# Designing a minibinder against ferrous iron transport protein A

The target, ferrous iron transport protein A from Eubacteriales: MIFLRLSELKANQSAIVHYIDNNLNIKRRLEDLGVISGTLITCTAKSPLGDPSAYRIRQTIIALRKQDAQHIIIGEVSPWIK

The starting binder, 63 residues long: EEEEEEEEEEGDDEELVKRLKERIKKLLKLMGIKDVFITNDSPEELKYLYKIFKKQYEAMKSQ

Folding the sequences together gives this model.
């Protein structure tokens, strides 16, 4: 099983959230929006220059900078999961 | 009498960021998104997001 950081998810790829680092000051806010273990997250927009990036969880869109997204640990990256 | 004037240094940028986030939120709600959380504070980053989401919206609108 290979774990990545959300900042590494490419446009139109999906992944399963594993956890969020305790170092992220918006961790609780993200968890309230559904960024929790086992949740499917999809990258819907990503600048080739690294920022900005936007992600979809169910009916929620979150836009993050790399400095925040790198604290979200994901696995099971697949272009087949939508 | 002492004059301390608070200059409006980046009021336009702060207002621009607020307007861009509002436009993005409205656009995404039209596309069926219920909640939007945007951490980006750069007008350039927000303009990029708006451009991409608007492109997605226009594609969705084509019927």
């Amino acid at each position: 099983m290979i774990f990545l950081r959300l900042s590494e998810l490419k446009a139109n790829q999906s992944a399963i959230v594993h956890y969020i680092d305790n170092n992220l000051n918006i961790k609780r806010r993200l968890e309230d929006l559904g960024v929790i273990s086992g949740t499917l997250i999809t990258c819907t927009a990503k600048s080739p220059l690294g920022d900005p990036s936007a992600y979809r969880i169910r009916q929620t869109i979150i836009a993050l900078r790399k400095q925040d997204a790198q604290h979200i640990i994901i696995g099971e990256v697949s272009p087949w999961i939508k | 009498e002492e004059e301390e004037e608070e200059e409006e240094e980046e009021g336009d940028d702060e207002e621009l960021v607020k307007r861009l986030k509002e436009r993005i939120k409205k656009l995404l709600k039209l596309m069926g998104i219920k909640d939007v959380f945007i951490t980006n504070d750069s007008p350039e980053e927000l303009k990029y997001l708006y451009k991409i989401f608007k492109k997605q919206y226009e594609a969705m609108k084509s019927q």

Every structure and every effect on binding described here comes from computation, not experiment.

The site centres on a target strand, T60 to L64, which pairs with the binder's strand through backbone hydrogen bonds. On one side lies a largely hydrophobic target patch of R29, L30, L33 and I62. On the other, the binder's second helix follows the target from T44 to A54, near the charged D51 and R65.

Each variant is made from the baseline, the best design so far, and compared with it. Its swaps are discarded unless it becomes the new baseline.

(1) The swaps D35E, F37V and T39D alter the binder's strand and the following loop. D35 touches target T60, F37 covers the hydrophobic patch, and T39 hydrogen-bonds to target A63. The variant shows a large loss in predicted affinity. V37 no longer reaches target R29 or L30, while D39 gives up the A63 bonds and sits near target D68. Lost packing and charge repulsion probably both contribute.

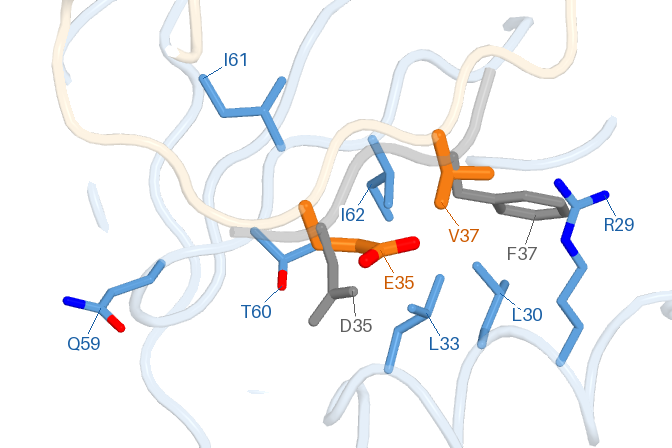
F37V and D35E, with old side chains gray and new ones orange, beside target R29, L30, L33 and T60 in blue. In every panel, a dashed line is a polar contact in that particular model; the discussion ignores those that don't recur across predictions.

(2) Next come K34H, N40S and E45G. Binder K34 shares a backbone hydrogen bond with target Q59, N40 only grazes the target, and E45 forms a salt bridge with target R65. Together the swaps push predicted binding downward. S40 gains a hydrogen bond to target D51, apparently too little to repay the loss of the salt bridge and the Q59 pairing.

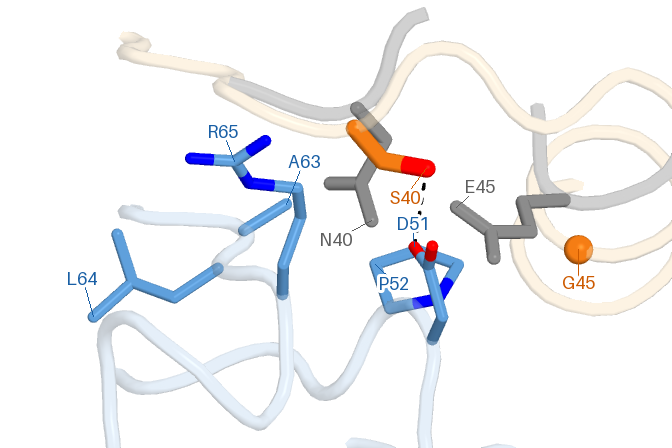
N40S and E45G near target D51, P52 and R65.

(3) E45L, Y48F and L49T change three binder helix residues that rest on target P52; Y48 also hydrogen-bonds to the backbone of target K46. As far as modelled binding goes, the set is strongly detrimental. No reliable complex emerges, so the reason is uncertain, although leucine cannot keep the salt bridge to target R65.

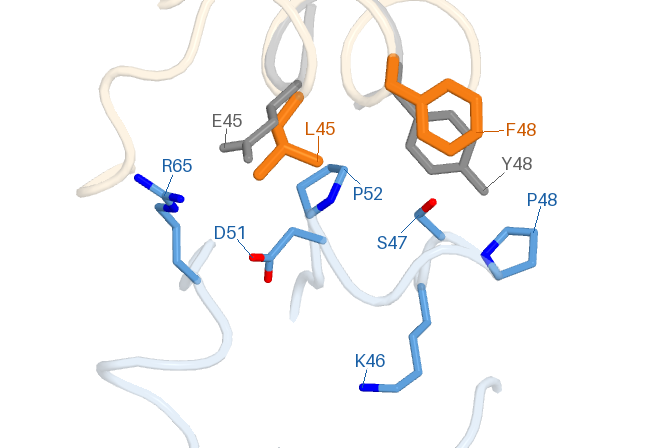
Y48F and E45L, overlaid on the baseline's pose, near target K46, P52 and R65.

(4) In F37Y, T39M and Q56T, the outgoing residues contact the target's hydrophobic patch, A63 and the T44 backbone, respectively. Computed affinity falls sharply, and the binder's placement becomes uncertain. A hydroxyl may be unwelcome on the patch, or threonine too short to reach target T44.

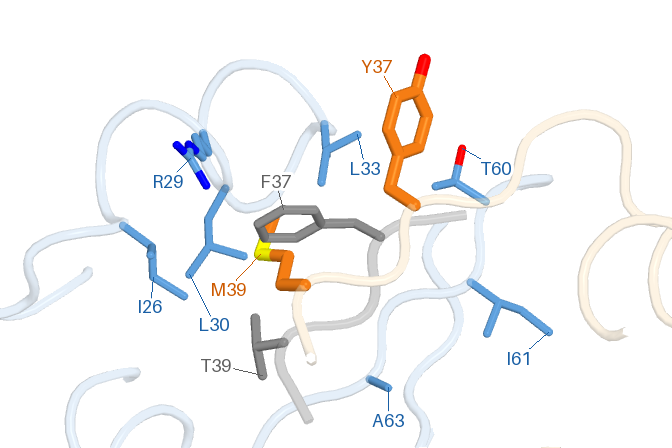
F37Y and T39M beside target I26, R29, L33 and A63.

(5) L28R and V36E replace two binder residues near target I61, which L28 presses against and V36 only brushes. The pair pushes predicted binding far downward. There is no dependable pose to inspect, but charges in these nonpolar positions could disturb either the interface or the binder's own fold.

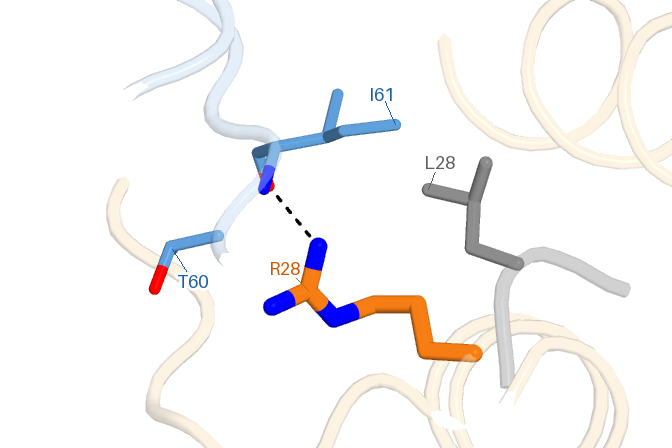
L28R beside target T60 and I61.

(6) F37G, Y48F and Q56R change the binder's ring on the hydrophobic patch and its hydrogen-bond partners for target K46 and T44. For binding, the combination is predicted to be highly detrimental, and no clear docking arrangement remains. Glycine is a plausible cause, since it removes the packing and generally suits strands poorly.

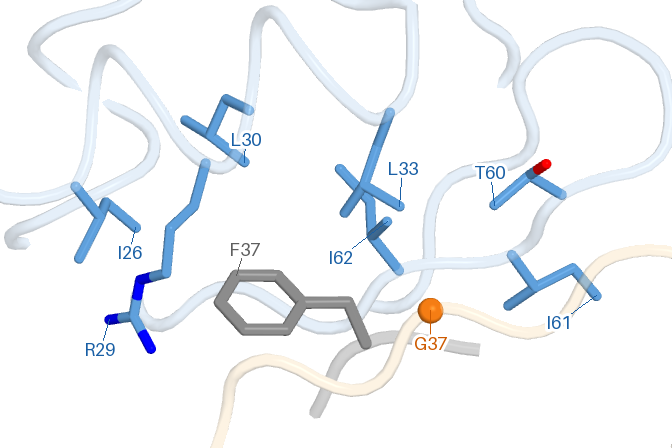
F37G facing target R29, L30, L33 and I62.

(7) L28W enlarges the binder residue against target I61, while F37S shrinks the one on the hydrophobic patch. The expected result is a large loss in affinity. The binder cannot be placed with confidence; crowding by tryptophan and poor coverage by serine are both possible reasons.

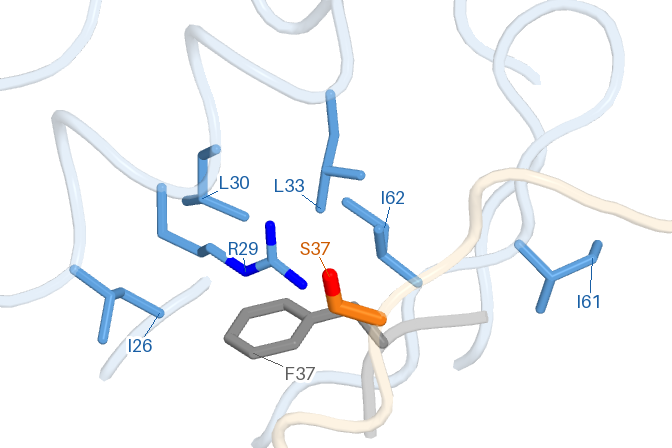
F37S, overlaid on the baseline's pose, facing target R29, L30 and L33.

(8) T39F and N40D lie in the loop after the binder's strand. T39 contacts target A63 and L64, while N40 sits loosely near target P52 and R65. The swaps push predicted binding upward, and this variant becomes the baseline. F39 keeps the backbone bond to A63 and nestles among target I26, R29, L30, L33, I62 and L64, taking over R29 and L30 from binder F37. D40 forms a salt bridge with R65. Fuller burial and charge pairing may both help, but their shares cannot be separated.

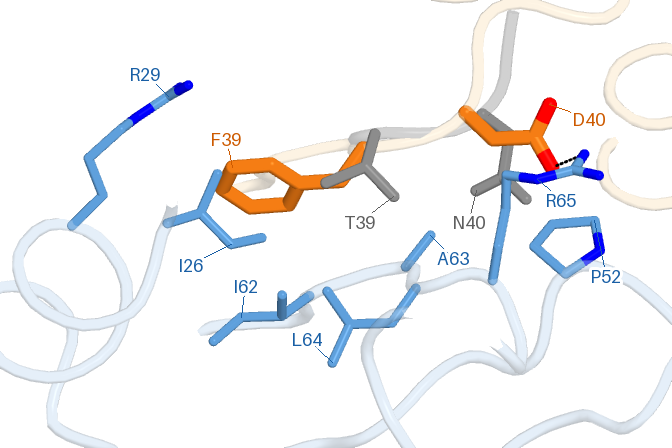
T39F and N40D among target I26, R29, P52, L64 and R65.

(9) I38V, D40Y and F53L follow. Binder I38 touches target A63, D40 pairs with target R65, and F53 lies against target A45, A54 and I61. In the prediction, these swaps are severely detrimental to binding and leave no trustworthy pose. Removing the salt bridge while trimming two hydrophobic side chains probably costs too much.

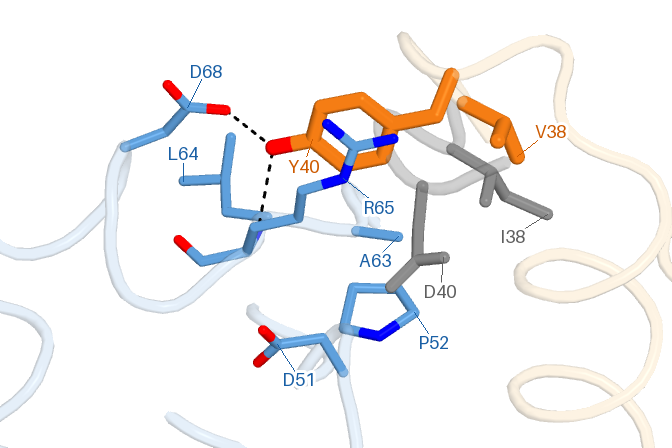
D40Y and I38V near target P52, A63 and R65.

(10) I33V shortens a binder loop residue touching target R56, T60 and I61, and D35K reverses a charge beside T60. The variant shows essentially no change in predicted affinity, so the baseline stays. V33 loses R56 but keeps the other contacts, and K35 preserves the strand pairing. Position 35 seems to work mainly through its backbone.

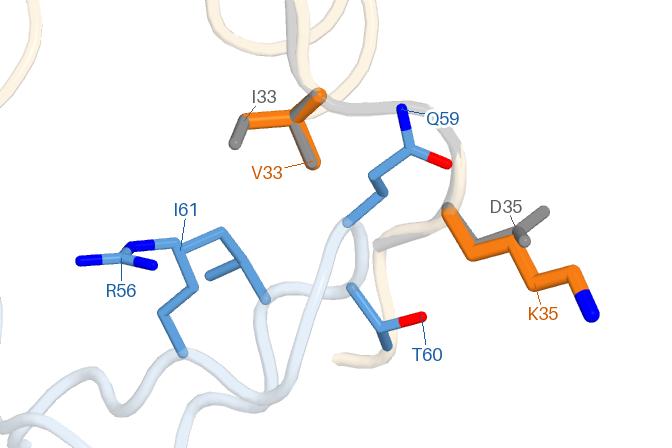
I33V and D35K beside target R56, Q59, T60 and I61.

(11) I33Q makes that same loop residue polar, and V36L enlarges a binder residue that skims target I61. Together they drive computed binding steeply downward, leaving the complex poorly defined. Position 33 may need to stay nonpolar, or leucine may not fit at 36.

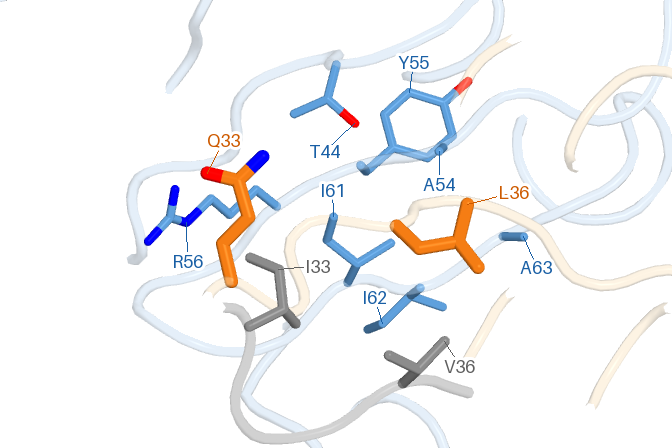
I33Q and V36L, overlaid on the baseline's pose, near target R56 and I61.

(12) D40G and L49A cut back two binder side chains on target P52, the first also paired with target R65. As far as predicted binding goes, this is very detrimental. No convincing pose results. The missing salt bridge, a more flexible loop and thinner helix packing could each contribute.

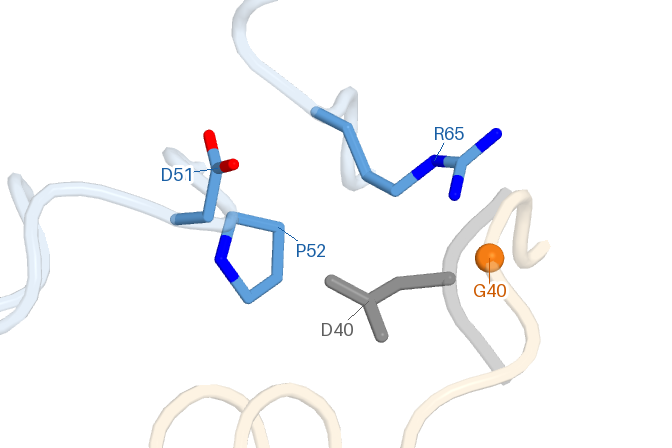
D40G near target D51, P52 and R65.

(13) L28S, F37I and E44R replace binder residues that touch, in turn, target I61, target L33 and T60, and target L49. Modelled affinity drops. S28 and R44 make little or no contact, while I37 keeps L33 and the strand pairing but loses T60. The likely cost is reduced packing in several places.

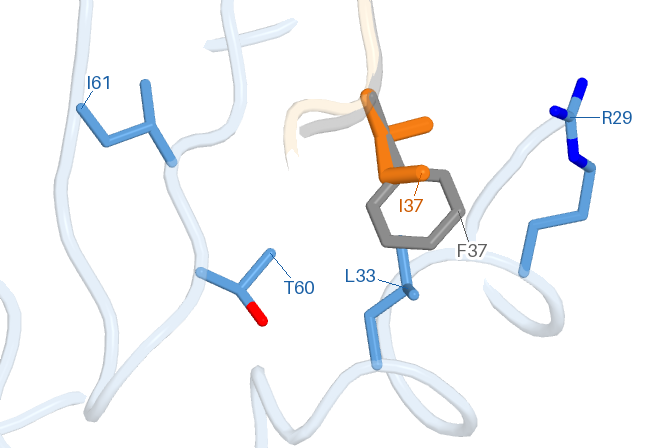
F37I beside target R29, L33, T60 and I61.

(14) L28V shortens the binder's contact with target I61, and F39L replaces the ring lodged in the hydrophobic patch. The pair sends predicted binding sharply downward, with no settled placement on the target. Both new residues are nonpolar, which suggests that size and shape matter at one or both positions.

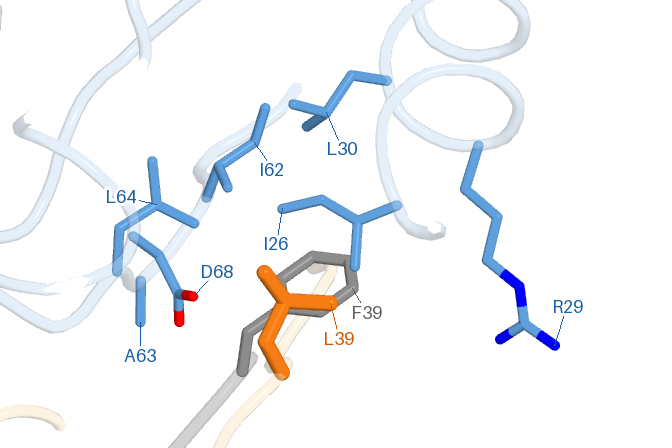
F39L among target I26, R29, L30, I62 and L64.

(15) In D35R, F37E and D40G, the old binder residues contact target T60, target L33 and T60, and target P52 and R65, respectively. The set is predicted to be detrimental to binding. R35 hydrogen-bonds to the backbone of target D32 and E37 forms a salt bridge with target R29, but G40 scarcely reaches R65. The new polar contacts apparently do not make up for the lost ring and salt bridge.

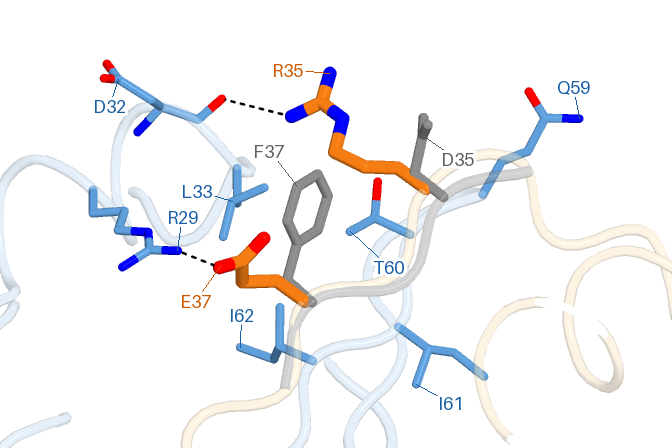
F37E and D35R near target R29, D32, L33 and T60.

(16) F37I and I38L alter binder strand residues resting on target L33 and A63, while E45R reverses a charge between target D51 and R65. The variant shows a loss in computed affinity. The strand keeps most contacts, but R45 puts a positive charge beside R65, and the salt bridges from both binder positions 40 and 45 disappear. Poorer charge matching is a likely cause.

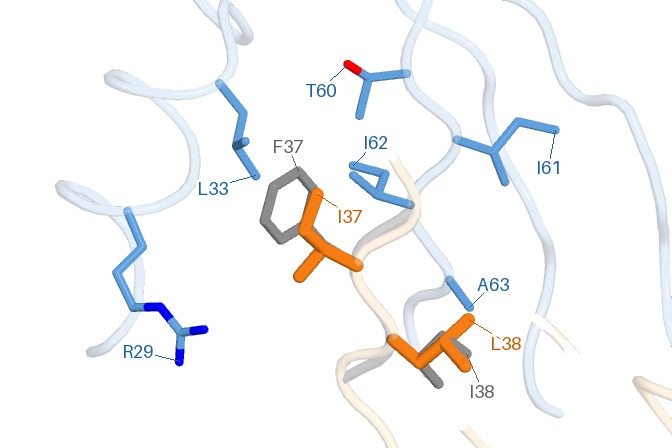
F37I and I38L beside target L33, I61 and A63.

(17) D35R, Y48S and I52V span the binder's strand and second helix. D35 touches target T60, Y48 now lies on target P48 and L49, and I52 on target S47. The swaps push predicted binding upward, and all three are kept. R35 adds a hydrogen bond to T60, S48 forms one with S47, and V52 settles against P48. Smaller side chains may fit this target loop better, although no swap is tested alone.

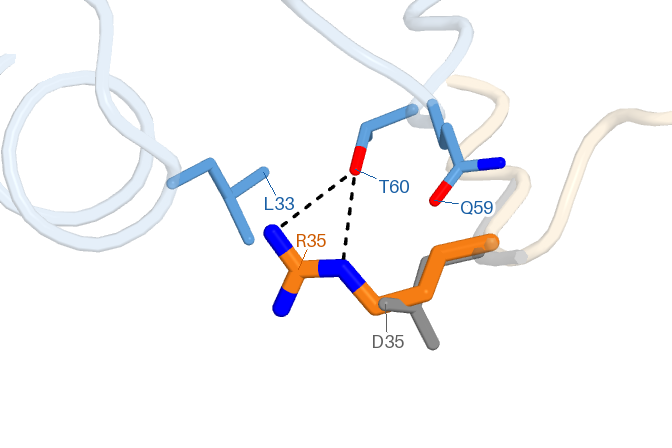
D35R beside target L33, Q59 and T60.

The best design overall carries D35R, T39F, N40D, Y48S and I52V, and is predicted to bind better than the start, with a confidently modelled interface: EEEEEEEEEEGDDEELVKRLKERIKKLLKLMGIKRVFIFDDSPEELKSLYKVFKKQYEAMKSQ

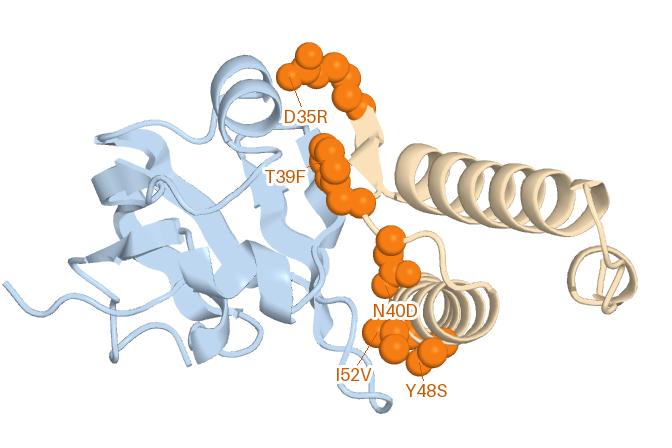
The final complex, with the target pale blue, the binder pale orange and side chains that differ from the start as orange spheres.

What does this target want from a binder? The predictions favor backbone pairing from binder positions 34, 35, 37 and 39 to target Q59, I61 and A63, with phenylalanines at 37 and 39 covering the hydrophobic patch. They also favor acidic residues at binder 40 and 45, both paired with target R65. Nonpolar side chains at binder 28, 33, 38, 49 and 53 supply the surrounding packing. There is more freedom at binder 35, which accepts either charge, and at 48 and 52, where serine and valine suit the target loop from S47 to L49.

The predictions disfavor variants that replace either phenylalanine on the patch, remove a partner of target R65, set like charges beside target R65 or D68, or put polar side chains at the binder's nonpolar contacts with target I61. Because every variant combines swaps, these preferences are firmer as a pattern than as rules for any single position.